An exposed β-strand edge poses a particular chemical problem. Its backbone amides and carbonyls invite a partner strand, but almost any sequence can offer those hydrogen bonds, so recognition also depends on how the side chains meet the mix of greasy and polar groups alongside. The edge here belongs to an acyl-CoA thioesterase from the PVC group of bacteria, and the binder is a 64-residue miniprotein.

The target sequence: MQPLTHRHTLRVRYSETDQMGTFYHARALDWFECTRSEFIRTRLGLSYAEVEARGVFLPVVEAYLHLVGRARYDDLLTIQATLHRHGRARLRFDMEVRQADSGHLVVTGYTVHAFVDAQGRAIRPPSWFLALLEQPLPAPTPSDLTRVTGPEQSRPGSNCDQLPGEG

The starting binder: GWEFYVRFNNPKYAGIATRAMRYLVSGDFKALQELKKEVEELAKETGEDLKLIAKKREKDDSEN

Structure prediction before any mutation:
Amino acid sequence: MQPLTHRHTLRVRYSETDQMGTFYHARALDWFECTRSEFIRTRLGLSYAEVEARGVFLPVVEAYLHLVGRARYDDLLTIQATLHRHGRARLRFDMEVRQADSGHLVVTGYTVHAFVDAQGRAIRPPSWFLALLEQPLPAPTPSDLTRVTGPEQSRPGSNCDQLPGEG
Amino acid sequence: GWEFYVRFNNPKYAGIATRAMRYLVSGDFKALQELKKEVEELAKETGEDLKLIAKKREKDDSEN
Repeated sequence: MQPLTHRHTLRVRYSETDQMGTFYHARALDWFECTRSEFIRTRLGLSYAEVEARGVFLPVVEAYLHLVGRARYDDLLTIQATLHRHGRARLRFDMEVRQADSGHLVVTGYTVHAFVDAQGRAIRPPSWFLALLEQPLPAPTPSDLTRVTGPEQSRPGSNCDQLPGEG
Repeated sequence: GWEFYVRFNNPKYAGIATRAMRYLVSGDFKALQELKKEVEELAKETGEDLKLIAKKREKDDSEN
């Protein structure tokens, strides 16, 4: 399967900066989480919550961060995410965070996710999940192909700009 | 810059990366080293595949 890519853009908020001489902080994982959420929503046509309502959970089981450059309040950042199958039972998201105007690298890293059920036990990725993931774009609902082109989905949803650190 | 790597089999430890990141950003390297030891002991006690690495690269090898 060809790697799937997604580009997300966000602006660094005041609450995401620190006084310790670095201009970014632990929020890099929140930036990754927002990007993954939008990636999944765009690719599957389902929110992370809807995936969970179907009994499928994707906890992080491995993470890597390399903090390279700086980010300050009100910087515009572009995050490039690439999704791979990680063996037959996991997903891996590779992430690069860059200043949007200069292209300077801020953070690079990845997360690896297991598929588990509501009891936290490992499961095989469901066939419906893989089928949606492997489409070129999320398929619209078969009966209403034009509906989602409406204006409402252009807002970052519930967990990107405000960083809902839900866990 | 800094590198962090965490690995765990049980999702209840997913907050470890966030704690490590906070300590790094705040410059609390003592807490970061204590967290690393905590992860090592947890891996030993549980037998789970848990790992935390936090180190500063001597030179930014920006080839990435």

Every structure and outcome below is computed, so the rankings reflect predicted interfaces and no measured affinity.

At the start, the binder's first strand pairs with the target's edge: binder W2, F4, V6 and F8 make backbone hydrogen bonds to target L67, L65, A63 and V61, respectively. Between them, binder E3 and Y5 hydrogen-bond to target Y64 and E62. The binder's first helix and second strand add contacts on the flanks. Each mutant is built on the best design so far, the incumbent, and compared with it. All edits are to the binder.

S26→H, in the first helix, leaves the ranking about the same. The serine only grazes target D18, and the histidine only grazes target Y24. Neither engages enough surface to matter much, it seems, and serine stays.

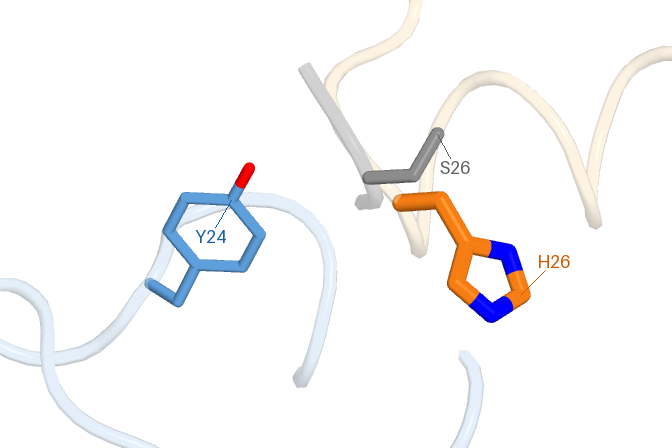
S26→H near target Y24, with the old binder laid onto the new pose; in the close-ups, old side chains are gray, new ones orange and target residues blue. Here and below, any dashes link polar atoms that lie close in one sampled model; only those that persist from model to model count as bonds in the text.

G1→E with N9→R makes no appreciable difference in silico. Position 1, at the tip of the first strand, goes from brushing target L67 to a backbone hydrogen bond with it. In the loop after that strand, N9 skims target V61 and R90, whereas the arginine forms a hydrogen bond with R90 involving the backbone. These extra bonds bring no net benefit, and neither edit is kept.

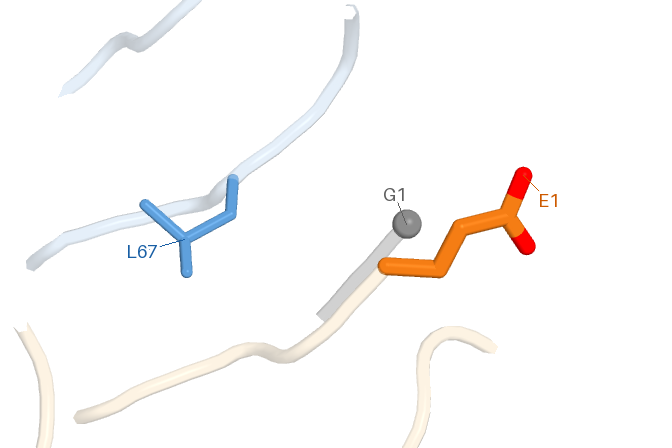
G1→E beside target L67.

R57→Y, in the second strand, ranks level with the incumbent. Arginine lies against target H66 and hydrogen-bonds to it, while tyrosine hardly reaches it. That bond appears dispensable, though R57 remains.

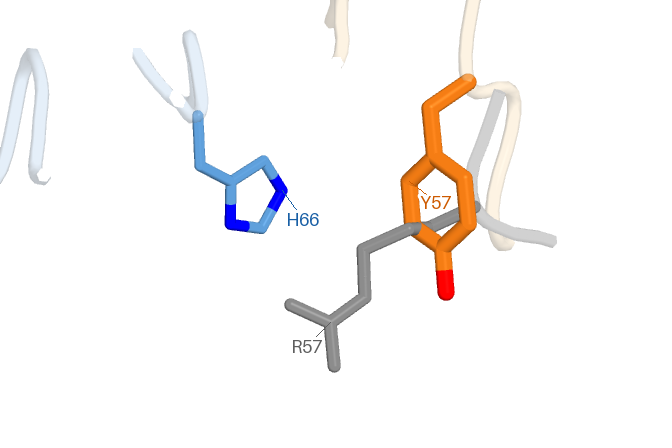
R57→Y beside target H66.

F8→L with E58→K gives a predicted gain and becomes the incumbent. Position 8 keeps its backbone hydrogen bond to target V61, and position 58, in the second strand, has no lasting target contact with either charge. The binder shifts its pose. A smaller, more flexible side chain may let the strand's end settle better, but this mutant cannot divide the credit between its edits.

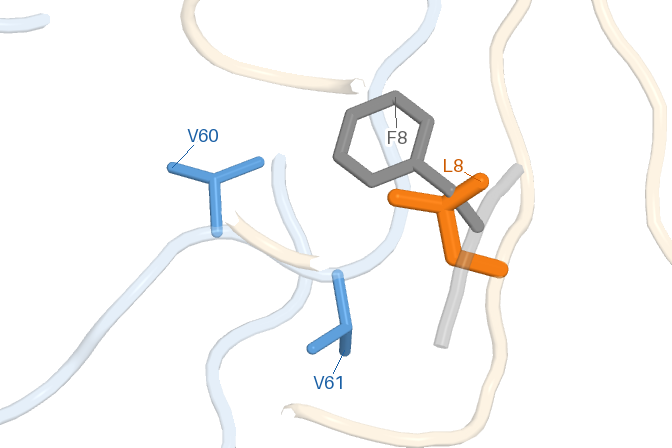
F8→L near target V60 and V61.

A17→R, in the first helix, produces a large predicted loss. Alanine rests against target V60; with arginine, the complex cannot be modelled with confidence. A long, charged side chain probably fits poorly where a methyl group meets a hydrophobic surface, so alanine stays.

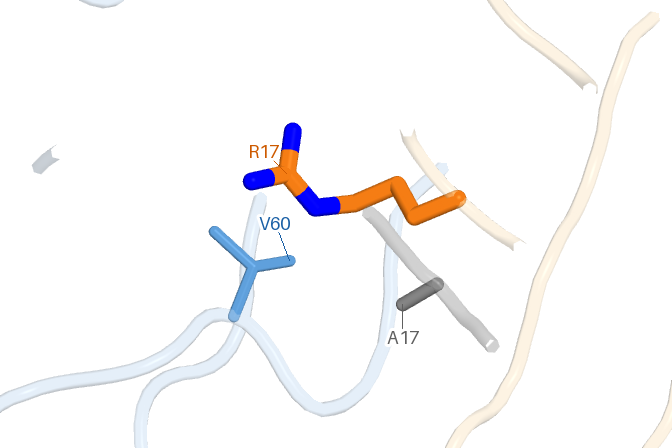
A17→R near target V60.

E63→D, in the binder's tail, is neutral in silico. Neither acid holds a contact with the target. Elsewhere, binder L24 picks up a hydrogen bond involving the backbone with target Y24, to no evident advantage, and the edit is dropped.

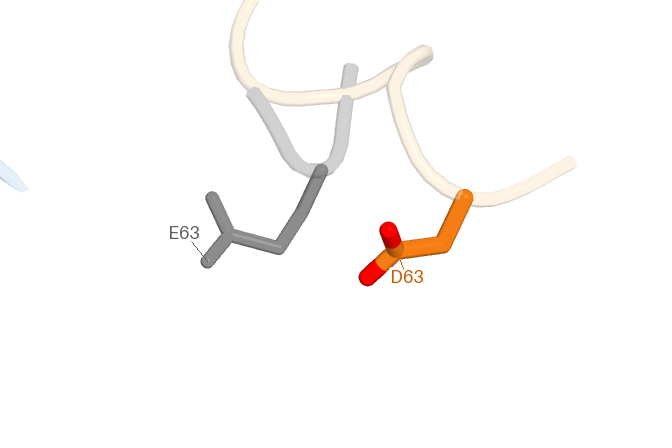
E63→D, with the old binder laid onto the new pose and no target residue near enough to draw.

Y5→H, in the middle of the first strand, outperforms the incumbent in silico and replaces it. Like tyrosine, histidine sits against target E62 and Y64 and hydrogen-bonds to E62, but it also bonds to target Y110. Its compact ring has two nitrogens and can donate and accept hydrogen bonds, which plausibly suits a spot between a carboxylate and a phenol.

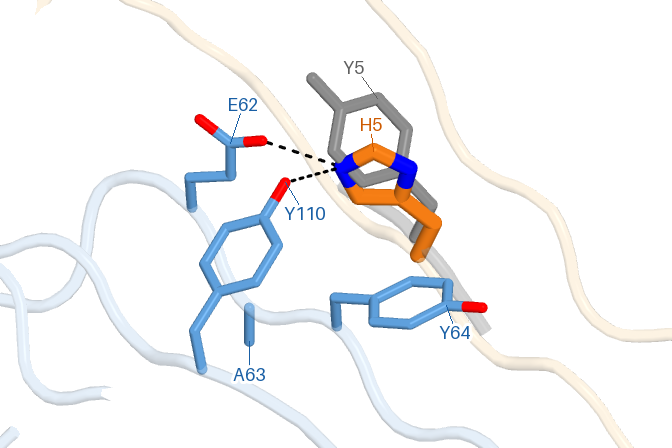
Y5→H among target E62, A63, Y64 and Y110.

A17→R, now on the H5 background, ranks far worse. Alanine here just brushes target V60, while arginine lies against V61. Binder R7 gains a salt bridge to target E62, but binder P11 loses its hold on target A114. The bulkier residue may be prying the neighboring loop away, and it is again discarded.

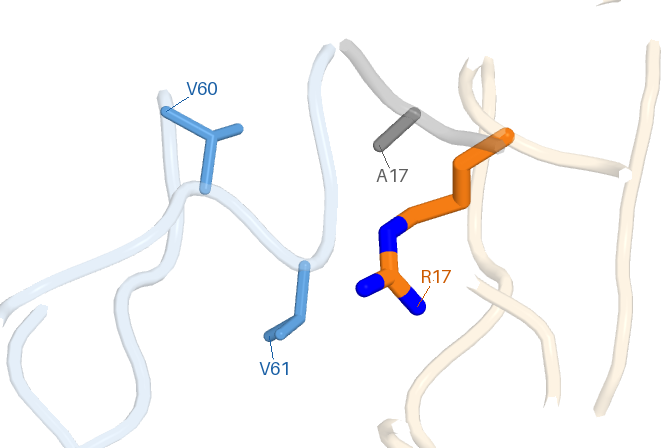
A17→R beside target V60 and V61.

With R57→E, the prediction scarcely moves. Glutamate gives up arginine's hydrogen bond and packing with target H66 and finds no steady replacement. The incumbent stands, but tolerance of both tyrosine and a reversed charge suggests that position 57 contributes little.

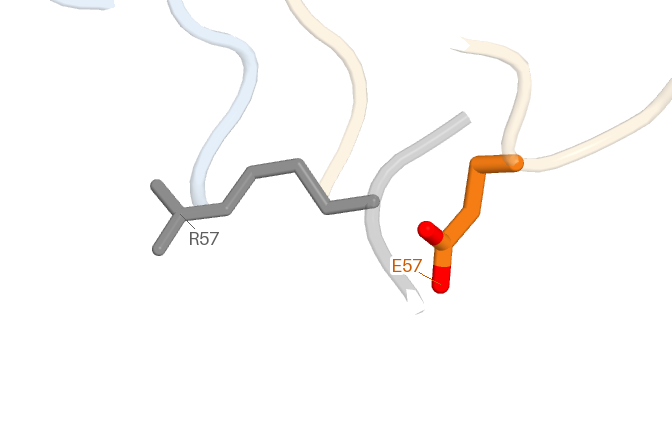
R57→E, with the old binder laid onto the new pose and no target residue within drawing range.

V25→L, in the first helix, comes out about even. Valine touches target A26, R27 and L29, and the longer leucine reaches D30 as well. Meanwhile binder E3 loses its hydrogen bond to target Y64. The changes may offset each other, and valine is retained.

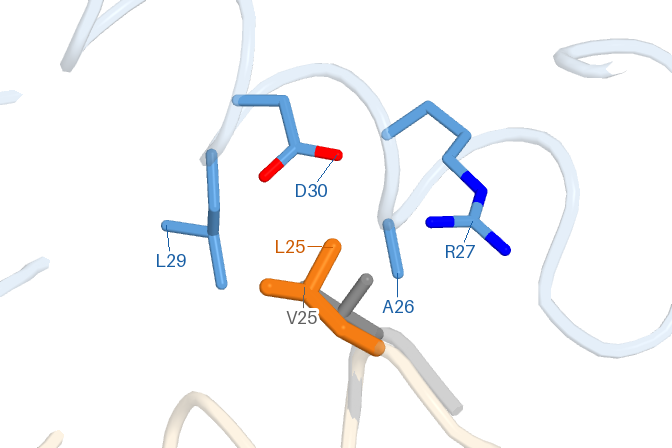
V25→L against target A26, R27, L29 and D30.

H5→N underperforms by a wide margin in silico. Asparagine still touches target Y64 but loses histidine's hydrogen bonds to E62 and Y110, along with the packing against E62. Binder W2 gains a hydrogen bond to target H25, while binder R57 slips off target H66. Polarity alone seems insufficient: the short amide probably lacks the reach and flat surface of either ring. H5 stays.

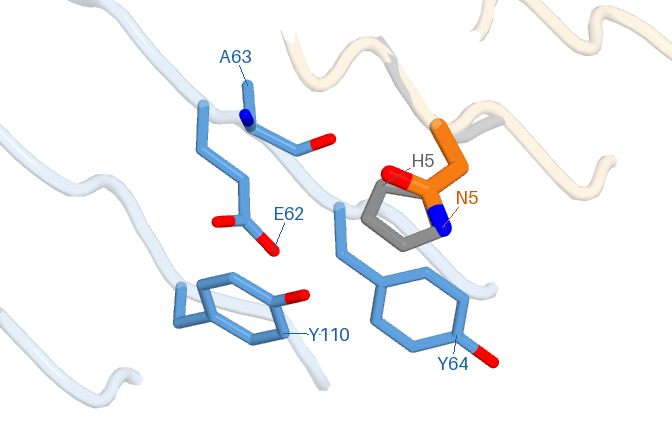
H5→N among target E62, A63, Y64 and Y110.

L8→F, which restores the original residue, is a predicted loss. The backbone bond to target V61 survives, but binder H5 no longer nestles against target E62, hinting that the larger ring disturbs the strand's seating. Because K58 is still present, this mutant shows that leucine helps in its own right, at least alongside H5. It is kept.

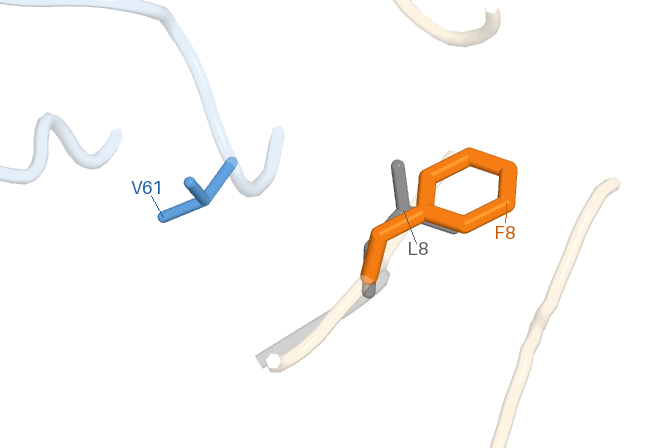
L8→F beside target V61.

F4→Y, in the first strand, ranks far better and takes over as the incumbent. Both residues pair with the backbone of target L65 and lean on that leucine, but tyrosine also reaches L67, a contact phenylalanine had in the starting design and has since lost. The pose shifts: binder K12, A17 and M21 gain contacts with target G120, V61 and A63, respectively. Binder W2 gives up its packing with target L67, V6 its packing with A63, and N9 a hydrogen bond to R90. The new hydroxyl has no identified bonding partner, so the benefit may come from reseating the loop and helix.

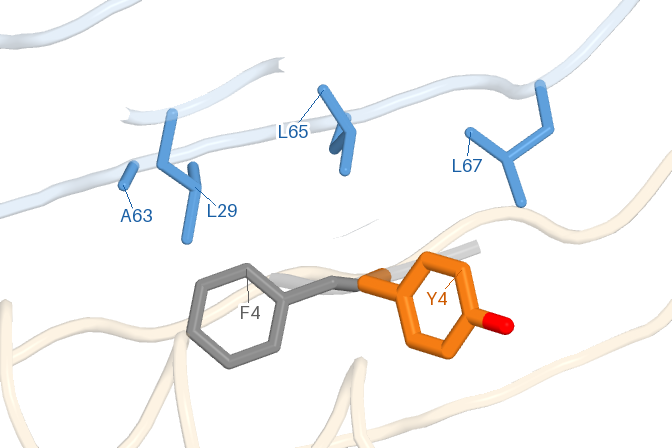
F4→Y among target L29, A63, L65 and L67.

Y4→V underperforms in silico. Valine is a good strand former and preserves the backbone bond to target L65, but its short side chain loses both L65 and L67. The pose moves, and binder K12, A17 and M21 let go of target G120, V61 and Y64. New contacts from binder L8 and N9 to target V61, and from N9 to R90, apparently cannot compensate. Tyrosine remains.

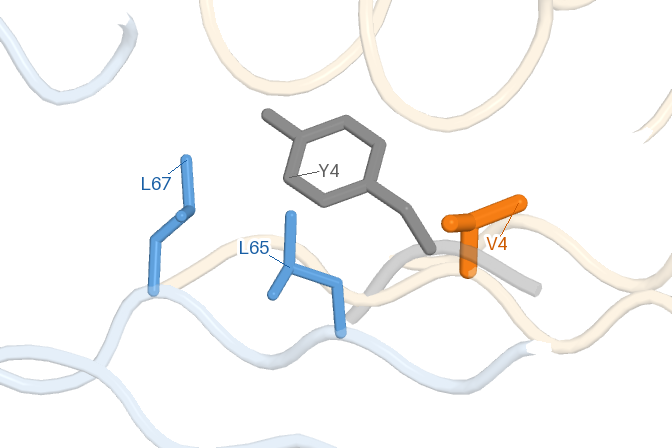
Y4→V near target L65 and L67.

A17→E registers a predicted loss. Glutamate touches target V60 and V61 just as alanine does, but puts a carboxylate against hydrophobic side chains. Binder H5 loses its bond to target Y110 and K12 leaves target G120, although binder V6 gains packing with target A63 and N9 bonds to V61 and R90. Alanine stays. Since both charged replacements are also larger, bulk and charge are each plausible causes.

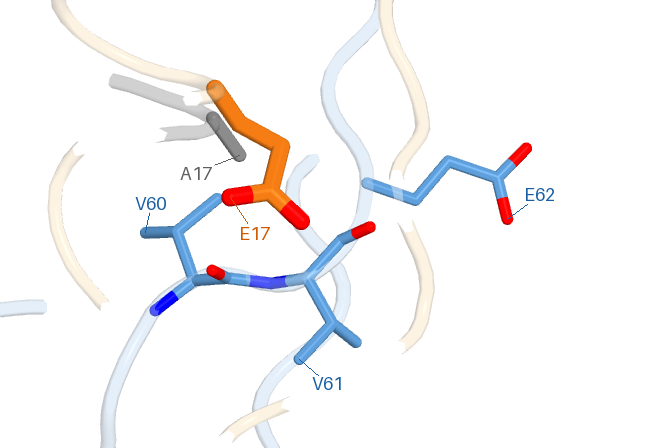
A17→E beside target V60, V61 and E62.

Y4→L ranks worse. Like valine, leucine keeps the backbone pairing but loses the side-chain contacts with target L65 and L67. Binder E3, K12 and A17 part from target H66, G120 and V61, while V6 regains target A63 and N9 again bonds to V61 and R90. Hydrophobicity alone seems unable to replace tyrosine's long, flat side chain, and the incumbent holds.

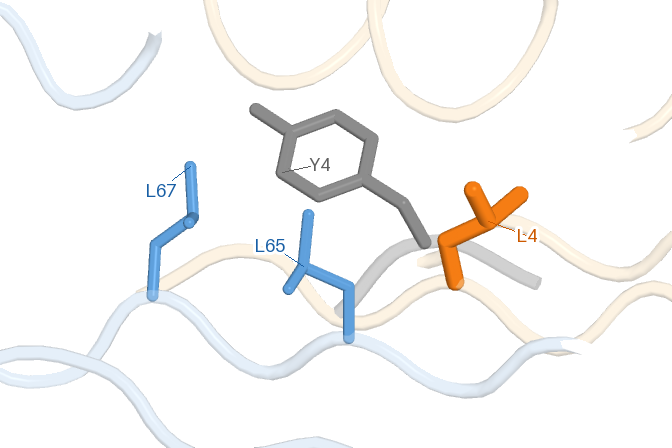
Y4→L near target L65 and L67.

G1→Y with K59→N yields a predicted loss. Glycine only skims target H66 and L67, whereas tyrosine settles against L67 and V68. In the second strand, lysine's contact with target H66 dwindles to a graze with asparagine, and binder D61 loses its hydrogen bond to H66. Loosening that flank may outweigh the new packing, but neither edit is tested alone, and both are dropped.

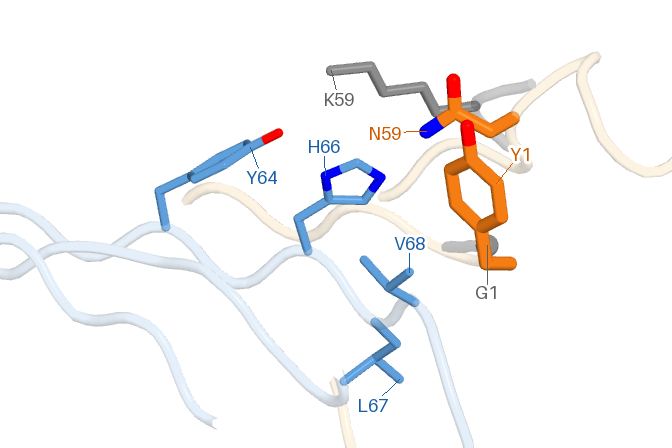
G1→Y and K59→N around target Y64, H66, L67 and V68.

The best design overall carries F4→Y, Y5→H, F8→L and E58→K. It ranks far better than the start, and its interface is predicted with confidence.

Its sequence: GWEYHVRLNNPKYAGIATRAMRYLVSGDFKALQELKKEVEELAKETGEDLKLIAKKRKKDDSEN

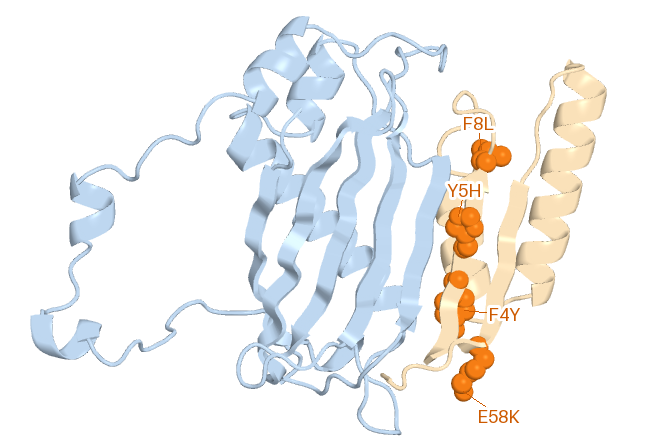
The final complex, with the target in pale blue, the binder in pale orange and the side chains that differ from the start as orange spheres.

For this target, the predictions favor a strand that pairs through binder positions 2, 4, 6 and 8 with the edge running from target V61 to L67, with side chains deciding how well it sits. Position 4 does best with tyrosine, spanning target L65 and L67. Position 5 prefers histidine, a compact polar ring linking target E62 and Y110. At position 8, leucine is favored over phenylalanine, and at position 17 a small, uncharged alanine suits target V60 and V61.

Around this core, the modelled binder lays M21 and V25 against hydrophobic target residues including L29 and L65, pairs R22 with target D30, and meets target H66 with K59 and D61, though these supporting roles are less well tested. Positions 26, 57 and 63 tolerate the changes tried. The predictions argue against valine or leucine at 4, a short amide at 5, and large charged residues at 17. They also caution against chasing extra hydrogen bonds at the strand's ends, which do little for a design whose central side chains fit poorly.